# Editing a nanobody against ketohydroxyglutarate aldolase

The starting design is a 123-residue nanobody (VHH), modelled against a strand-rich face of ketohydroxyglutarate aldolase from Pseudonocardiaceae. Structures and binding outcomes alike come from computer prediction and scoring, with nothing measured in the lab.

Target sequence: MTHRILVTLDDTGLSHLDKVVADLREAGMRIEQVIEPVGTITGSAPEEALAAVQEVEGVDYVEPEQAPYQLPDPDSDIQ

Starting nanobody: QVQLVESGGGLVQAGGSLRLSCAASGRTDGILLTAWFRQAPGKEREFVAAVFSSGSTKYADSVKGRFTISRDNAKNTVFLQMNSLKPEDTAVYYCAALSWVDDEDYDYSELYWGQGTQVTVSS

Numbering runs sequentially along each chain, without an antibody numbering scheme. The binder's framework residues F37 and F47 cover target P37 and V38. Binder L32 (CDR1) and F52 (CDR2) rest on target L6, while binder K58 hydrogen-bonds to the target backbone. CDR3 lies across the target's strands, with binder W100 against target R4, I5 and T42, and binder S109 bonding to target E32, Q33 and T42.

Each variant edits the binder and is compared with the incumbent, the best design so far.

## Contacts along the target's strands

L98->S, in CDR3, scores about the same as the incumbent. Leucine packs against target I35, whereas serine only grazes I35 and Q33. The pose shifts and other bonds form, including one from binder S56 to target E63, which may offset the lost packing. The edit is not kept.

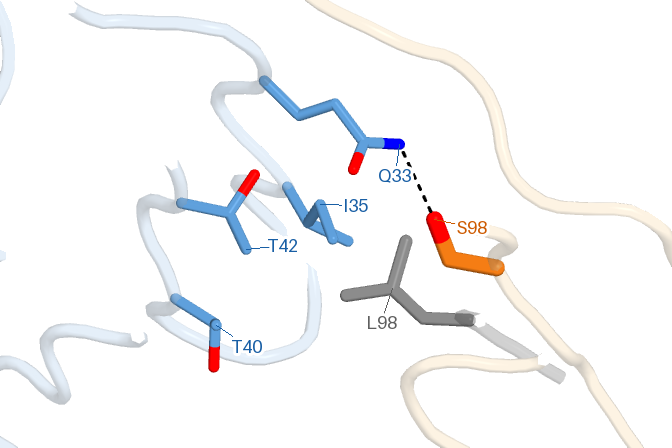
L98->S near target Q33, I35, T40 and T42, with the old side chain gray, the new one orange and target residues blue. Here and below, any dashes link polar atoms that lie close in one sampled model; only those that persist from model to model count as bonds in the text.

K58->Y, in CDR2, is predicted to bind far worse. Lysine donates hydrogen bonds to the backbone of target L9 and V38, a job suited to its flexible chain and charged tip. With tyrosine, the model cannot place the binder reliably, so there are no new contacts to interpret.

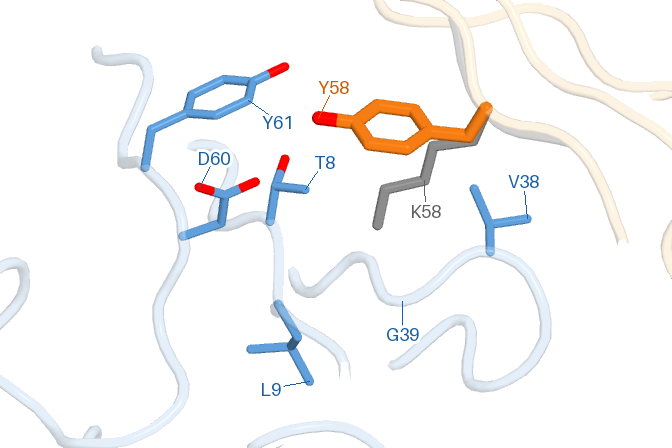
K58->Y laid onto the earlier pose, near target L9, V38 and G39.

S109->V, in CDR3, leaves predicted binding essentially unchanged. Valine gives up serine's bonds to target E32 and T42, keeps the backbone bond to Q33 and packs on I35. In the shifted pose, new hydrophobic contact seems to balance the lost polar ones. The starting design remains the incumbent.

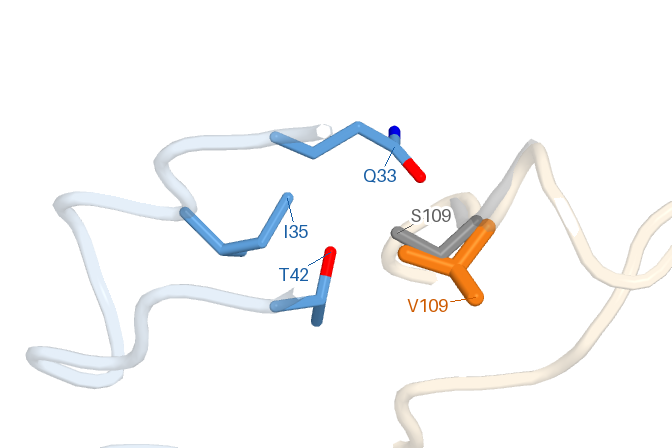
S109->V by target Q33, I35 and T42, with the old binder laid onto the new pose.

## CDR2 and the neighboring loops

S54->R, in CDR2, is superior by the score and becomes the incumbent. Serine hardly reaches target Y61 and E63, but arginine is long enough to lie against the Y61 ring, a common pairing for its flat, charged end. The nearby acidic residues may also welcome the charge. Elsewhere, binder D107 gains a salt bridge to target R30.

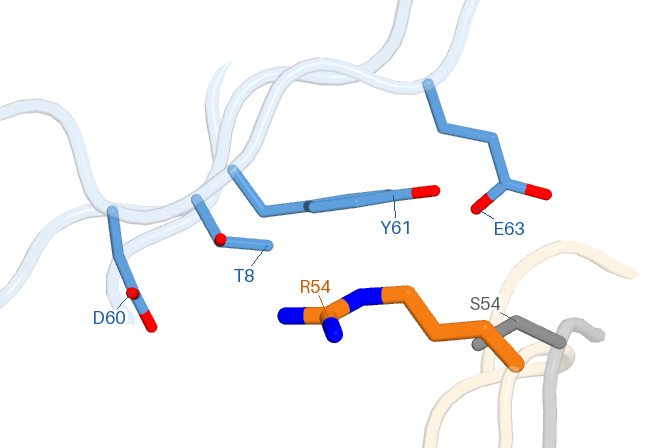
S54->R beside target D60, Y61 and E63.

W100->Q, in CDR3, is predicted to bind worse. Tryptophan's broad ring covers target R4, I5 and T42, while glutamine offers a hydrogen bond to E65 instead. The pose moves, and binder R54 leaves target Y61. The polar contact appears to be poor compensation for the aromatic surface.

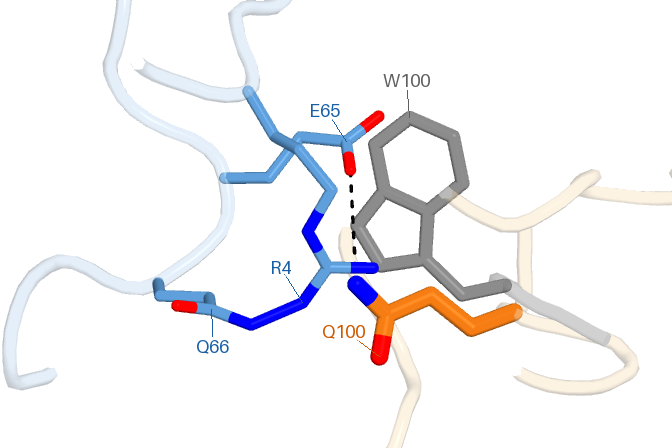
W100->Q near target R4, E65 and Q66, with the old binder laid onto the new pose.

K58->S is inferior by the score. In this incumbent, lysine bonds to the backbone of target L9 and packs on V38. Serine, probably too short for either job, makes no lasting contact, and the pose shifts at the cost of several CDR3 bonds.

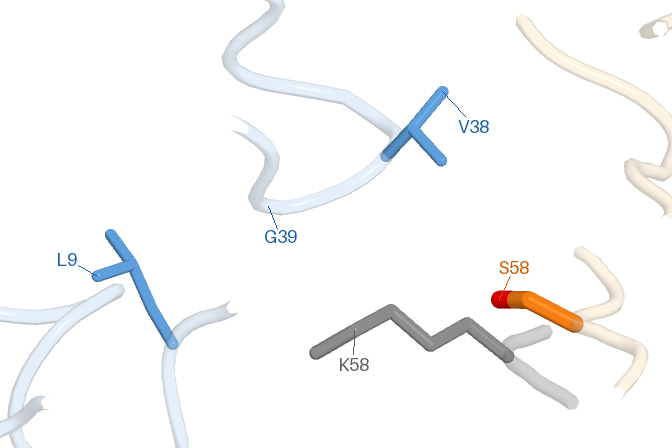
K58->S near target L9, V38 and G39.

With R54->T, predicted binding is worse. Threonine trades the contact with target Y61 for packing on L6 and E65 as the binder repositions. Binder L33 also leaves target T40, and binder F47 leaves target P37. The new contacts apparently do not replace what arginine supports.

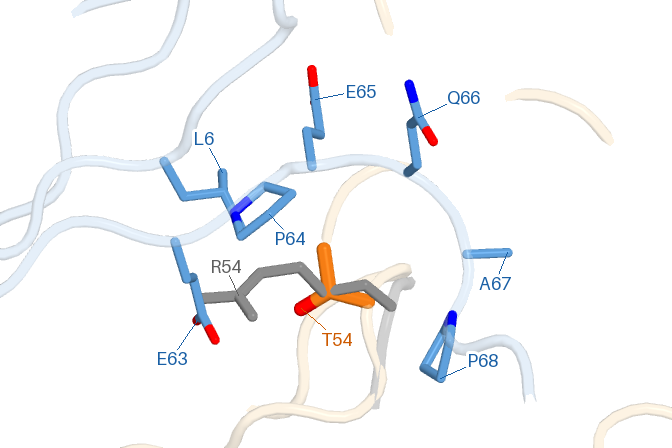
R54->T near target L6, E63 and E65, with the old binder laid onto the new pose.

L33->I, in CDR1, is predicted to bind worse. Leucine packs on target T40, and isoleucine adds L6 and V38 to that. However, the pose shifts, breaking the bonds from binder Y106 to target R4 and from binder D107 to target R30. Branching closer to the backbone may change how the whole binder sits.

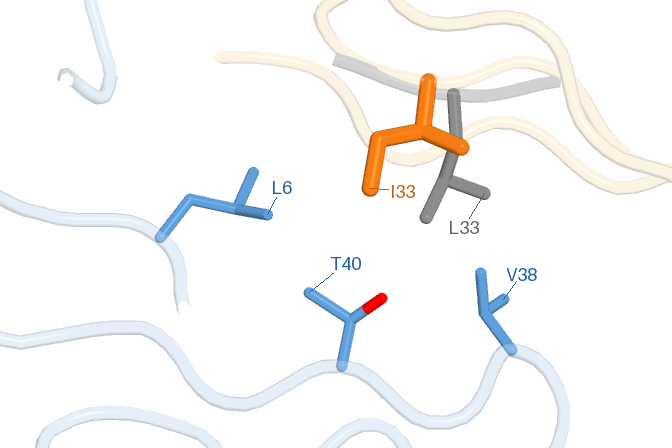
L33->I among target L6, V38 and T40.

K58->Y, now made on the R54 background, scores worse than the incumbent. This time there is a pose to read: tyrosine retains the packing on target V38 but loses the backbone bond to L9. Together with the serine result, this suggests that the position needs both reach and a well-placed hydrogen bond donor.

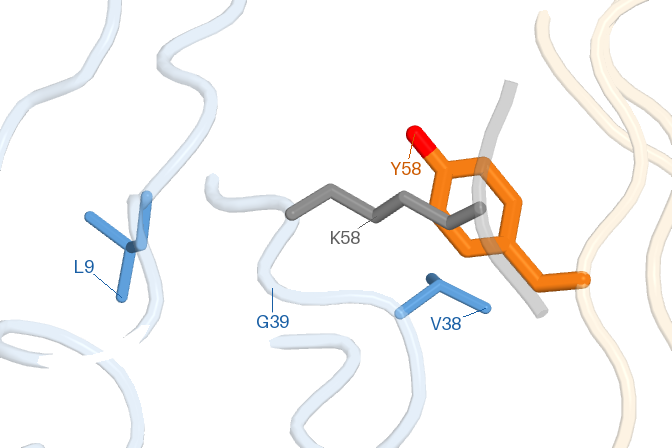
K58->Y beside target L9, V38 and G39.

R54->G is inferior by the score as well. With no side chain, glycine gives up target Y61 and only brushes E63. The salt bridge from binder D107 to target R30, which arrives with R54, also disappears, so the cost may extend beyond CDR2.

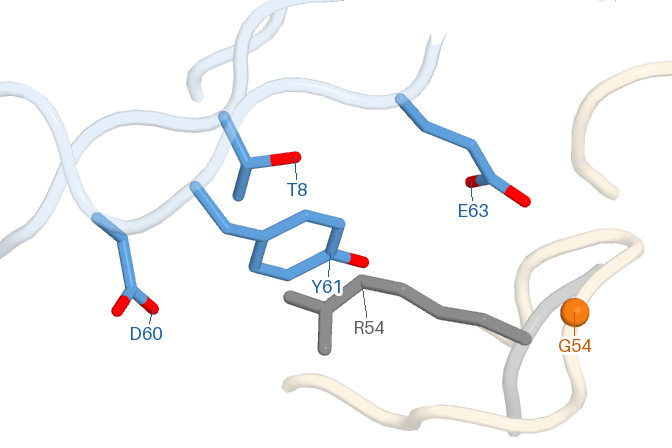
R54->G near target D60, Y61 and E63.

For L32->W, in CDR1, the prediction is worse binding. Leucine touches target L6, while tryptophan spreads over R4, I5, L6, T42 and E65. Meanwhile, binder W100 loses target I5 and T42. The two large rings seem to compete for one patch, so the added contact comes at a neighbor's expense.

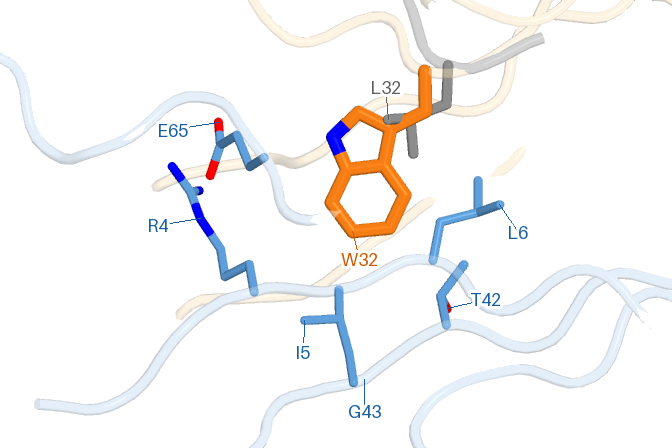
L32->W against target R4, I5, L6, T42 and E65.

## The acidic patch at target E63 and E65

S53->Y, in CDR2, is predicted to bind worse. In the incumbent, serine hydrogen-bonds to target E63. Tyrosine loses that bond and leans on E65, while the pose shifts and binder W100 comes off target I5 and T42. A bulky, neutral ring looks poorly matched to this acidic spot.

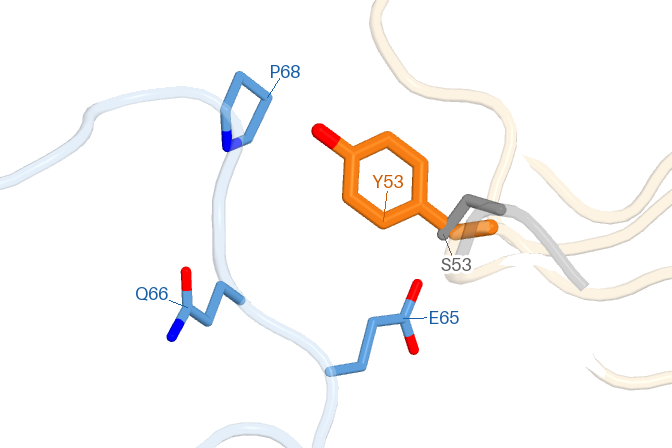
S53->Y near target E65, Q66 and P68, with the old binder laid onto the new pose.

S53->R is superior by the score and joins R54 in the incumbent. The hydrogen bond to target E63 becomes a salt bridge, so charge complementarity is the likely benefit. The gain comes even though binder D102 now sits close to the like-charged target E65.

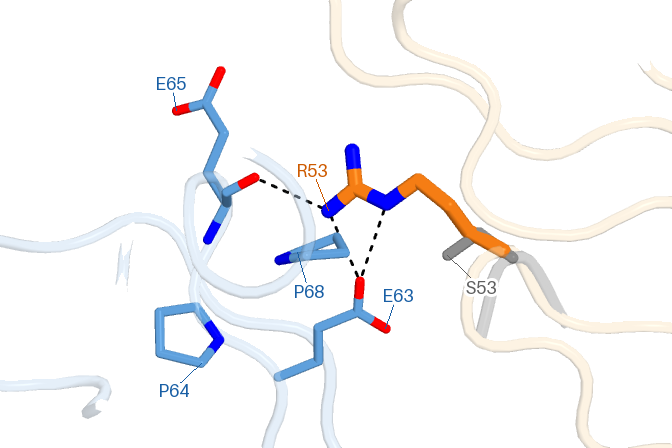
S53->R beside target E63, P64 and E65.

R54->D is predicted to bind far worse. Packing on target Y61 is lost, and aspartate finds no stable partner. Of the side chains tried here, only arginine lies against that ring, and aspartate probably adds a further penalty by bringing negative charge near target D60 and E63.

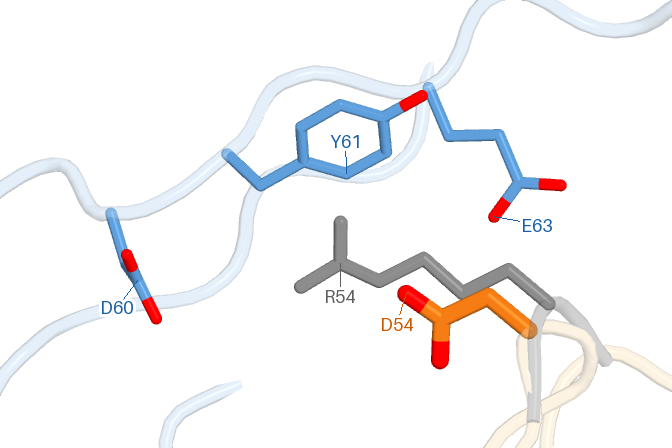
R54->D near target D60, Y61 and E63.

R53->W is far inferior by the score. Tryptophan packs on target E63 and A67 but cannot form arginine's salt bridge, and binder W100 loses target I5. As with tyrosine, aromatic bulk seems a poor substitute for a polar bond to E63.

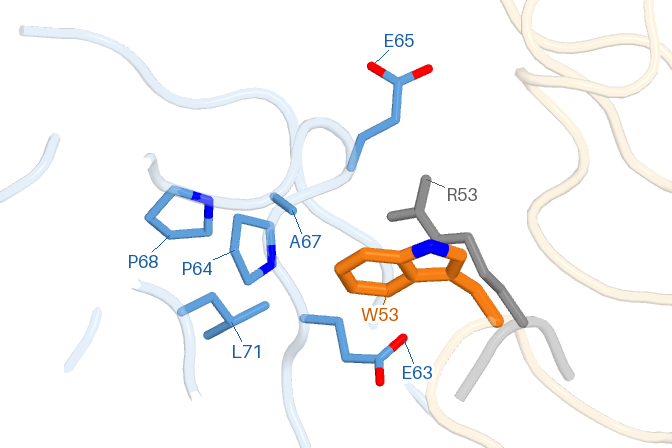
R53->W near target E63, E65 and A67.

## CDR3 against the target

With S109->R, predicted binding is far worse. Serine sits in a hydrogen bond network with target E32, Q33 and T42. Arginine forms salt bridges to target E32 and E65 but also approaches the positive R4. The pose shifts, and binder R53 loses its bridge to target E63. Since valine is tolerated on the starting design, size and charge are the likelier problems than the missing hydroxyl.

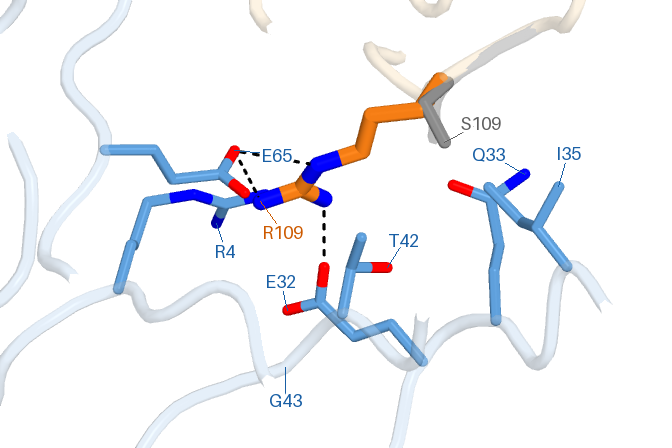
S109->R near target R4, E32, T42 and E65, with the old binder laid onto the new pose.

L98->Y is also predicted to bind far worse. Tyrosine keeps leucine's contact with target I35 and extends to L6 and T42, hydrogen-bonding to the latter. But binder W100 loses target I5 and T42, and binder K58 loses its bond to the backbone of target V38. Given the neutral result with serine, crowding is a plausible cause.

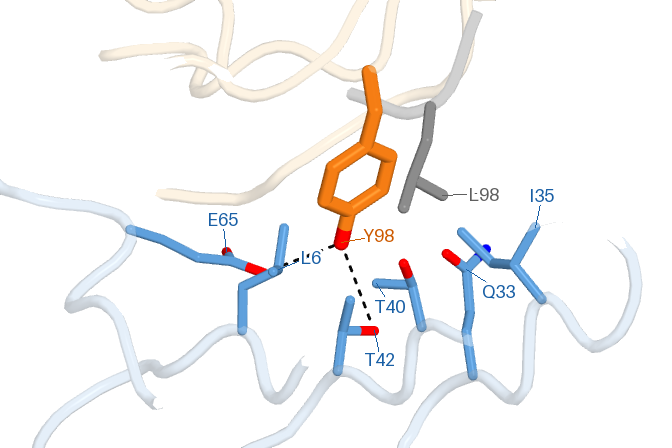
L98->Y among target L6, I35, T40 and T42.

Y106->S is predicted to bind better and is carried forward. Tyrosine makes only glancing contact with target R4 in the incumbent, whereas serine bonds to it through the binder's backbone. Binder D102 swaps its salt bridge with target R4 for a backbone bond, and binder R53 and W100 gain polar contacts with target E65. Removing the ring may let the loop settle more favorably.

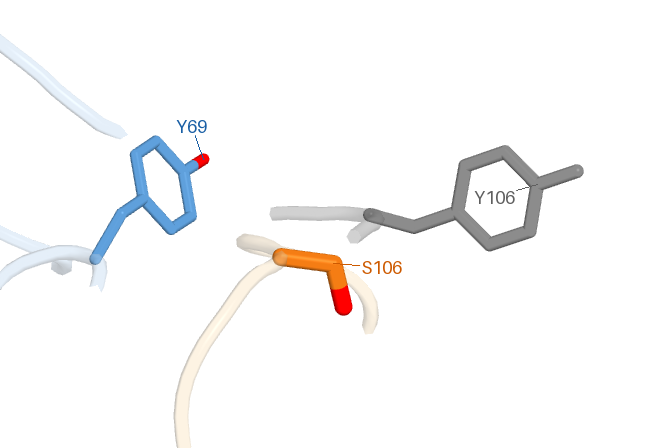
Y106->S beside target Y69.

## The resulting design

The overall best carries S53->R, S54->R and Y106->S. It is predicted to bind far better than the starting design, and its interface is modelled with confidence.

Final nanobody: QVQLVESGGGLVQAGGSLRLSCAASGRTDGILLTAWFRQAPGKEREFVAAVFRRGSTKYADSVKGRFTISRDNAKNTVFLQMNSLKPEDTAVYYCAALSWVDDEDSDYSELYWGQGTQVTVSS

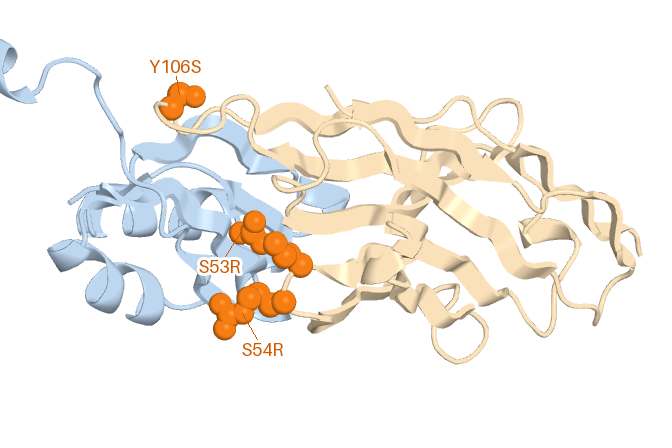
The whole final complex, with the target pale blue, the binder pale orange and side chains that differ from the start as orange spheres.

## What this target wants from a binder

The predictions favor positive charge on CDR2, with binder R53 bridging to target E63 and E65, and binder R54 lying on target Y61. Binder position 58 does best as lysine, which reaches the backbone of target L9 and V38. Aromatics at 53 or 58, and short or acidic residues at 54, all fare worse.

The modelled hydrophobic contact rests on binder W100 over target R4, I5 and T42, with leucines preferred at binder positions 32 and 33. Binder F37, F47 and F52 contribute packing too, though they are untested. Large rings at 32 or 98 are best avoided, since they appear to displace W100.

Along the rest of CDR3, the predictions favor serine over tyrosine at binder position 106, where the backbone meets target R4, and a compact residue at 109, beside target Q33 and T42. The untested binder D107 pairs with target R30. Throughout, an edit that adds contacts of its own can still lower predicted binding when its neighbors lose theirs.